User: The target is a transcriptional regulatory protein, possibly just one domain of it: MGEGANGNYQVMIVDDDFRVGALHADMVNSIPGFQALEPVQDPRMVPKLVASLKPDLLLLDLYLPHVSGIELLRELDVDAIMISAATEPKNISNAIRHGALAFIIKPFDAKTLSSKLKGWARYRRQLTGVTEFNQQGVDRLFKALQGGEETVPSVGTAPTEQAVLSCVKEASEPLSVAEVAEAVGVARATAQRYLAALVANDALELQLGYGTRGRPEHRYVAR

The starting design is a 64-residue minibinder: SSEKFRRWLRNEAIMDVLFKEMIRLYQEYERLKAEGAPPEEYEAVMAELEKIRPVYKRLVRENQ

Where does it sit?

Expert: Two binder helices lie against a largely helical patch of the target, running from D17 to S30, and against the neighboring stretch from K106 to A110. Helix 1 covers target L23, M27, P107 and F108, while helix 2 meets the charged R19 and D26. All structures and binding outcomes here are computational estimates, not measurements.

User: Each mutant is built on the best design so far, the reference, and compared with it. What does E50I do in the binder?

Expert: Predicted binding is about the same, so the reference stays. E50, on helix 2, rests against target R19 without a salt bridge, and isoleucine does likewise. The negative charge seems dispensable.

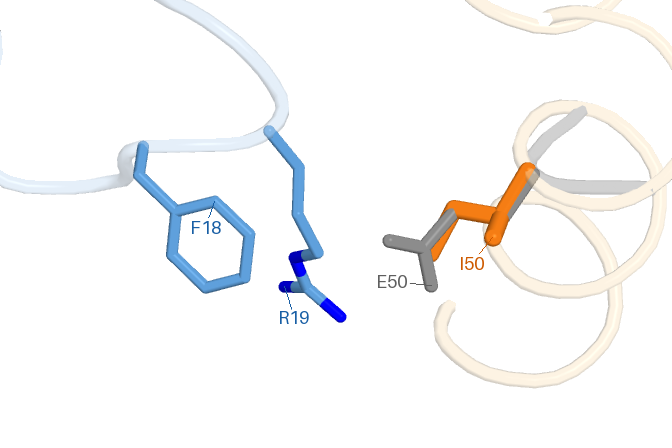
E50I beside target F18 and R19, with the old side chain gray, the new one orange and target residues blue. Only one of the repeated predictions is pictured each time, with dashes for its possible hydrogen bonds; the text follows the consensus of the predictions, so the two can differ.

User: What about Y26M, on helix 1?

Expert: It is predicted to bind far worse. The tyrosine nestles among target L23, H24, M27, P107 and F108 and hydrogen-bonds to H24. With methionine, no reliable pose emerges. A flexible chain probably cannot replace the broad ring and its hydroxyl.

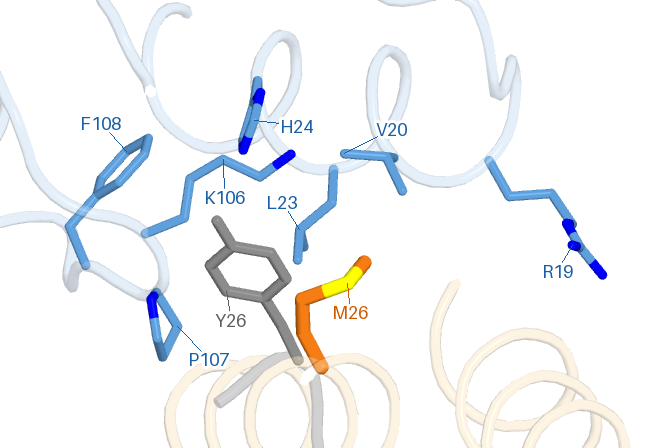
Y26M among target L23, H24, P107 and F108.

User: And E50N?

Expert: This mutant is predicted to bind worse. Asparagine only grazes target R19, where glutamate lay against it. Since isoleucine is tolerated, the likely problem is a short polar side chain with little carbon surface to offer the arginine.

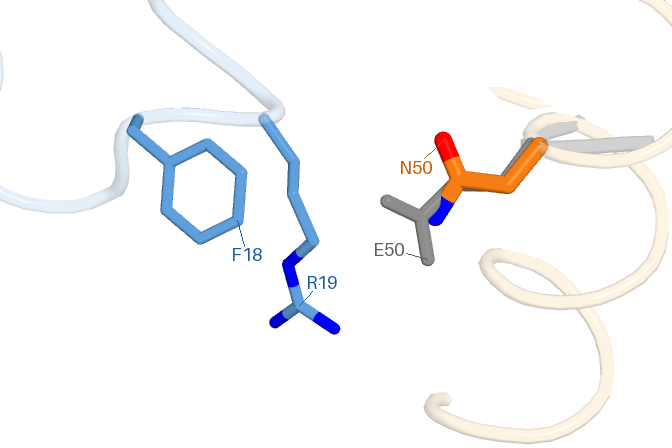
E50N next to target F18 and R19.

User: What happens with E50V+R53S?

Expert: The pair is predicted to bind far worse. Valine still contacts target R19. On the same helix, R53 had leaned on target A22 and formed a salt bridge with D26, which serine hardly reaches. Binder Y29 also loses its hydrogen bond to R19. The missing salt bridge is a plausible cause, though the mutations are not separated.

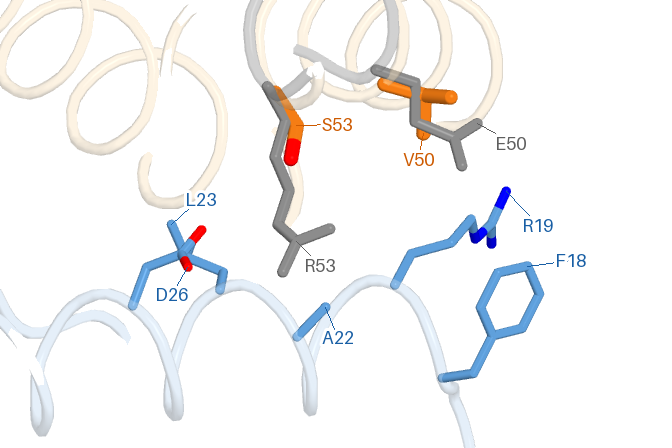
E50V+R53S with target R19, A22 and D26.

User: How does I23F+Y56N fare?

Expert: Predicted binding is essentially unchanged, and the reference stands. On helix 1, I23 touches target M27 and D109, whereas phenylalanine touches P107, F108 and D109. On helix 2, asparagine gives up Y56's contact with target D26. The pose shifts, bringing binder L49 and R53 onto target L23 and breaking K57's salt bridge to D26. Gains and losses may cancel.

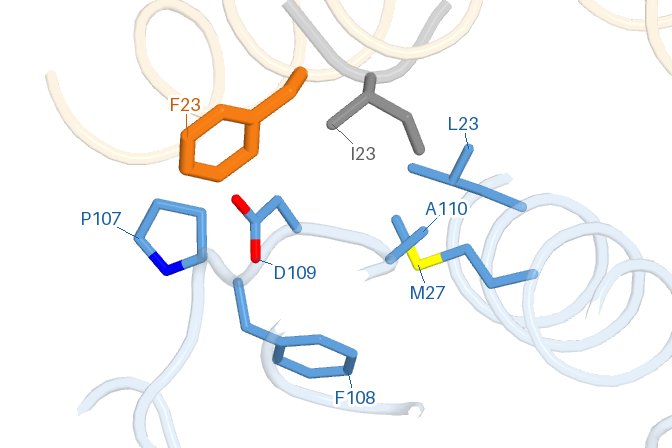
I23F near target M27, P107, F108 and D109.

User: What about Y26K+E50P?

Expert: Far worse binding is predicted, with no dependable pose. Lysine puts a charge where the tyrosine ring met a mostly nonpolar patch, and proline, replacing a contact with target R19, could distort helix 2. Either might be enough.

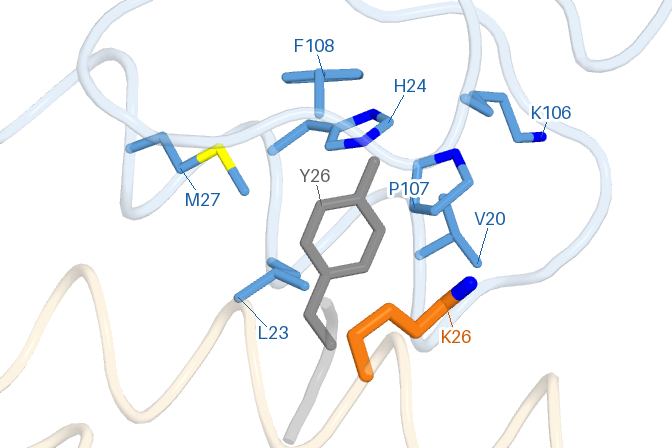
Y26K among target L23, H24, M27 and F108.

User: And K57S, on helix 2?

Expert: It is predicted to bind far worse. Lysine forms a salt bridge with target D26, while serine scarcely touches it. Binder R53 loses its own bridge to D26 too, and Y29 its hydrogen bond to target R19. The long, positive side chain may help hold this wider polar network together.

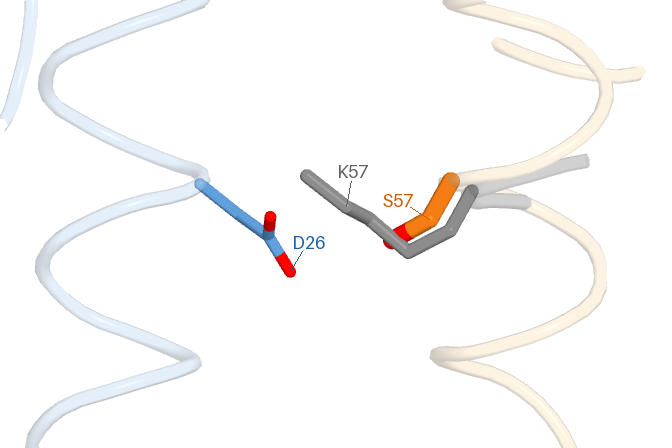
K57S opposite target D26.

User: What does M46A do?

Expert: The prediction is far worse binding. Alanine still touches target R19 from helix 2, as methionine did. Binder Y29 even gains contacts with target D17 and V20, and binder K33 a salt bridge to D17. The contacts do not explain the drop, although alanine presumably covers much less of the arginine.

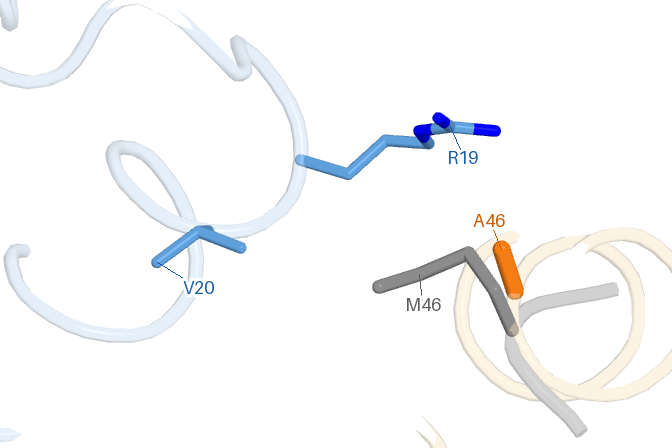
M46A beside target R19 and V20.

User: How about I23Y+E30K, both on helix 1?

Expert: This mutant is predicted to bind far worse. In the reference, I23 sits on target M27 and D109, while E30 touches P107 and forms a salt bridge with K106. The mutant has no trustworthy pose. Lysine facing K106 may be repelled, but the bulky tyrosine could also contribute.

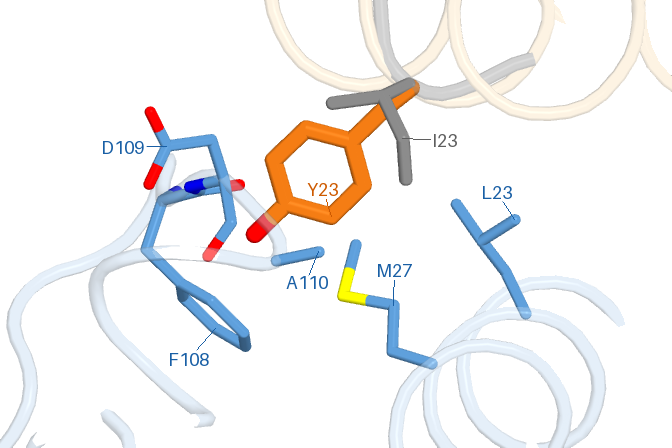
I23Y laid onto the earlier design's pose, near target M27, F108 and D109.

User: And Q27V+E50M?

Expert: It is predicted to bind better and becomes the reference. On helix 1, valine keeps Q27's contact with target P107 but not F108. Methionine takes over glutamate's contact with target R19. Binder Y26 loses touch with P107 and F108, and Y29 loses its hydrogen bond to R19, so added contacts are not the explanation. Greasier surfaces may suit the proline ring and the arginine's carbon chain, but neither mutation can be credited alone.

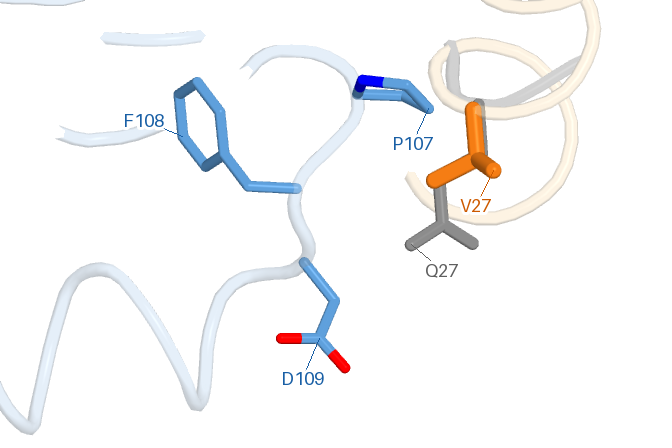
Q27V beside target P107, F108 and D109.

User: What happens with F19Y+E30K?

Expert: Binding is predicted to be far worse, and no convincing pose remains. Binder F19, on helix 1, had lain across target D26, M27, S30 and A110, and tyrosine adds a hydroxyl to accommodate. E30K again replaces the salt bridge partner of target K106 with a like charge. Its presence in both mutants makes it suspect, though it is never tested alone.

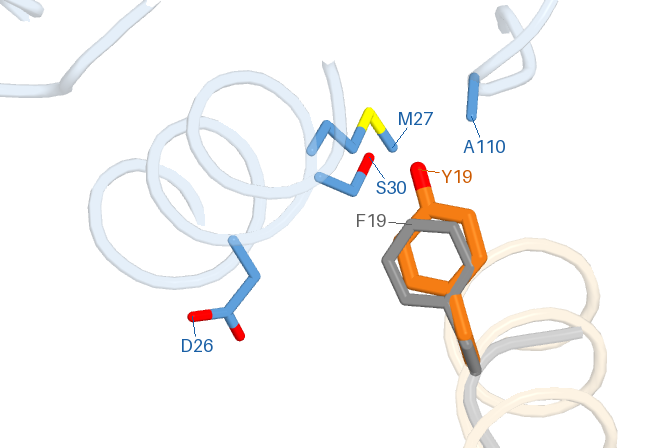
F19Y laid onto the earlier design's pose, near target D26, M27, S30 and A110.

User: What about F19L+L49M?

Expert: The pair is predicted to bind better and is carried forward as the reference. Leucine keeps only the contact with target D26. On helix 2, L49 merely brushed target L23, while methionine settles against both L23 and R19. Binder Y26 trades target H24 and M27, including the hydrogen bond, for V20 and P107. Methionine's longer reach may be what helps, but the smaller leucine could matter too.

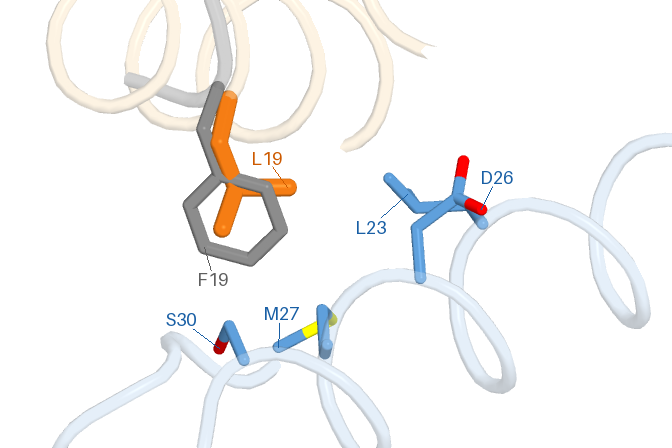
F19L near target L23, D26, M27 and S30, with the old binder laid onto the new pose.

User: And L9S+R53V?

Expert: This one is predicted to bind worse. Position 9, on helix 1, has no lasting target contact with either residue. Valine loses R53's contact with target A22 and its salt bridge to D26. That echoes the mutant containing R53S, although L9S could affect the binder's own fold.

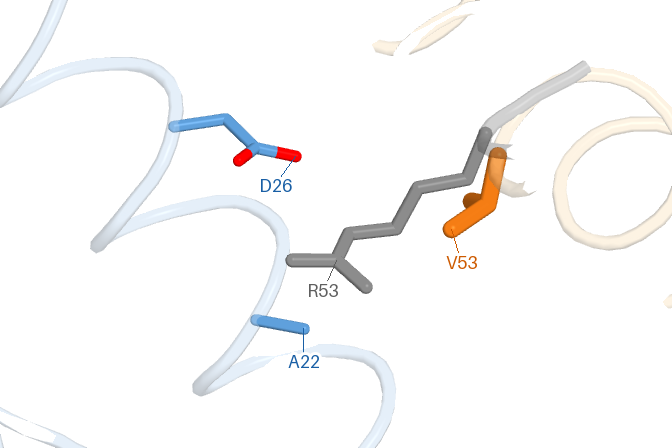
R53V opposite target A22 and D26.

User: What does F5S do?

Expert: It makes no clear difference to predicted binding, so it is not kept. Neither side chain holds a consistent target contact from this early position in helix 1.

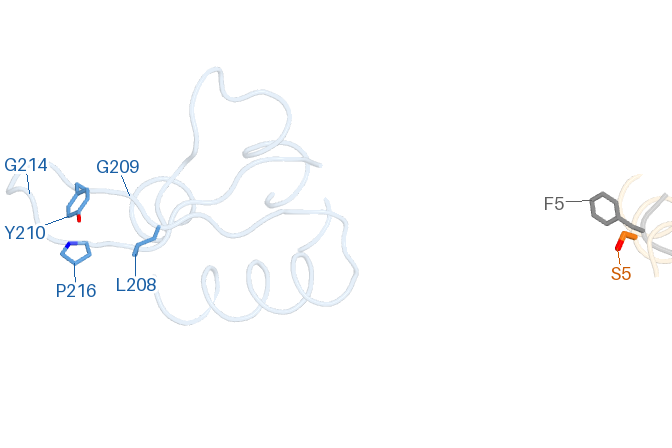
F5S with target L208, Y210 and P216.

User: How does Y29R+Y56R fare?

Expert: Predicted binding stays about level, leaving the reference in place. Y29, on helix 1, only skims target D17 and R19. Arginine forms a salt bridge with D17 but brings its charge close to R19. Arginine at 56 just grazes target D26 and S30, where tyrosine rested on D26. The pose shifts, binder M22 meets target L23, and K57 loses its salt bridge. The changes may offset each other.

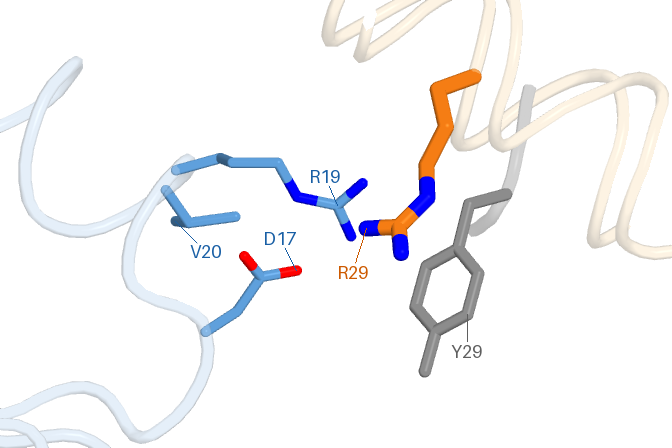
Y29R near target D17, R19 and V20.

User: And E30F?

Expert: It is predicted to bind better and becomes the reference. By now E30 touches only target P107, with no salt bridge. Phenylalanine spreads across V20, K106 and P107, probably suiting the valine, the proline ring and the lysine's carbon chain. Binder Y26 leaves V20 and regains target M27 and H24, hydrogen bond included.

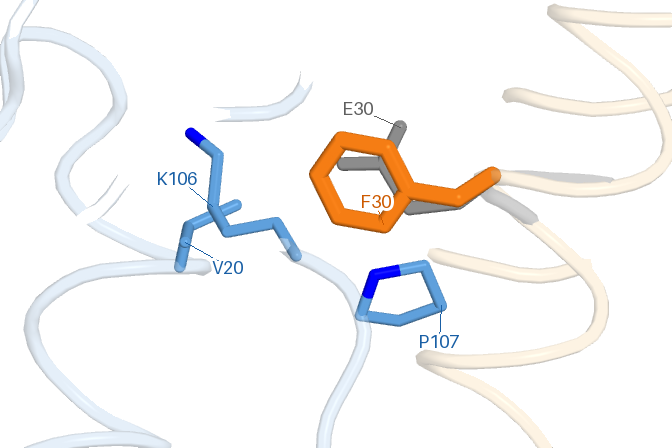
E30F against target V20, K106 and P107.

User: Which design is best overall?

Expert: The one carrying F19L+Q27V+E30F+L49M+E50M: SSEKFRRWLRNEAIMDVLLKEMIRLYVEYFRLKAEGAPPEEYEAVMAEMMKIRPVYKRLVRENQ

It is predicted to bind far better than the starting design, and its interface is modelled with confidence.

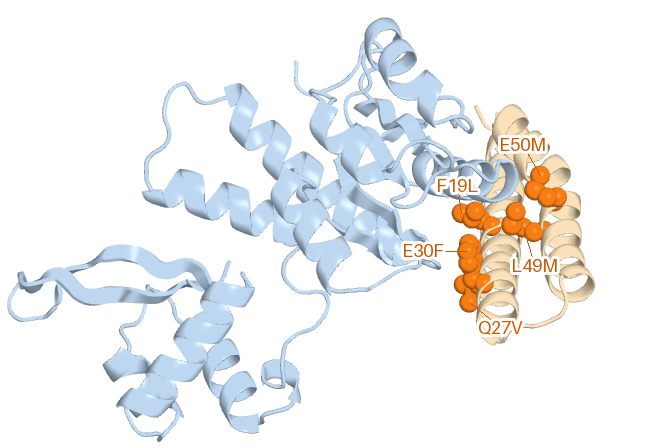
The whole final complex, with the target pale blue, the binder pale orange and side chains that differ from the start as orange spheres.

User: So what does this target want from a binder?

Expert: On helix 1, the predictions favor tyrosine at 26, set among target L23, H24, M27, P107 and F108, and phenylalanine at 30, over V20, K106 and P107. Binder I23 and V27 extend that nonpolar face.

On helix 2, they favor long nonpolar side chains around target R19, namely methionines at 46, 49 and 50, with binder E43 supplying a salt bridge. Target D26 is best met by the positive R53 and K57, though shifted poses can do without the K57 bridge. The support for L19, V27, M49 and M50 comes only from paired mutations.

The predictions argue against replacing binder Y26 with a flexible chain, shortening M46 or K57, and putting asparagine at 50. Less certainly, they also disfavor small residues at 53 and a lysine at 30 facing target K106.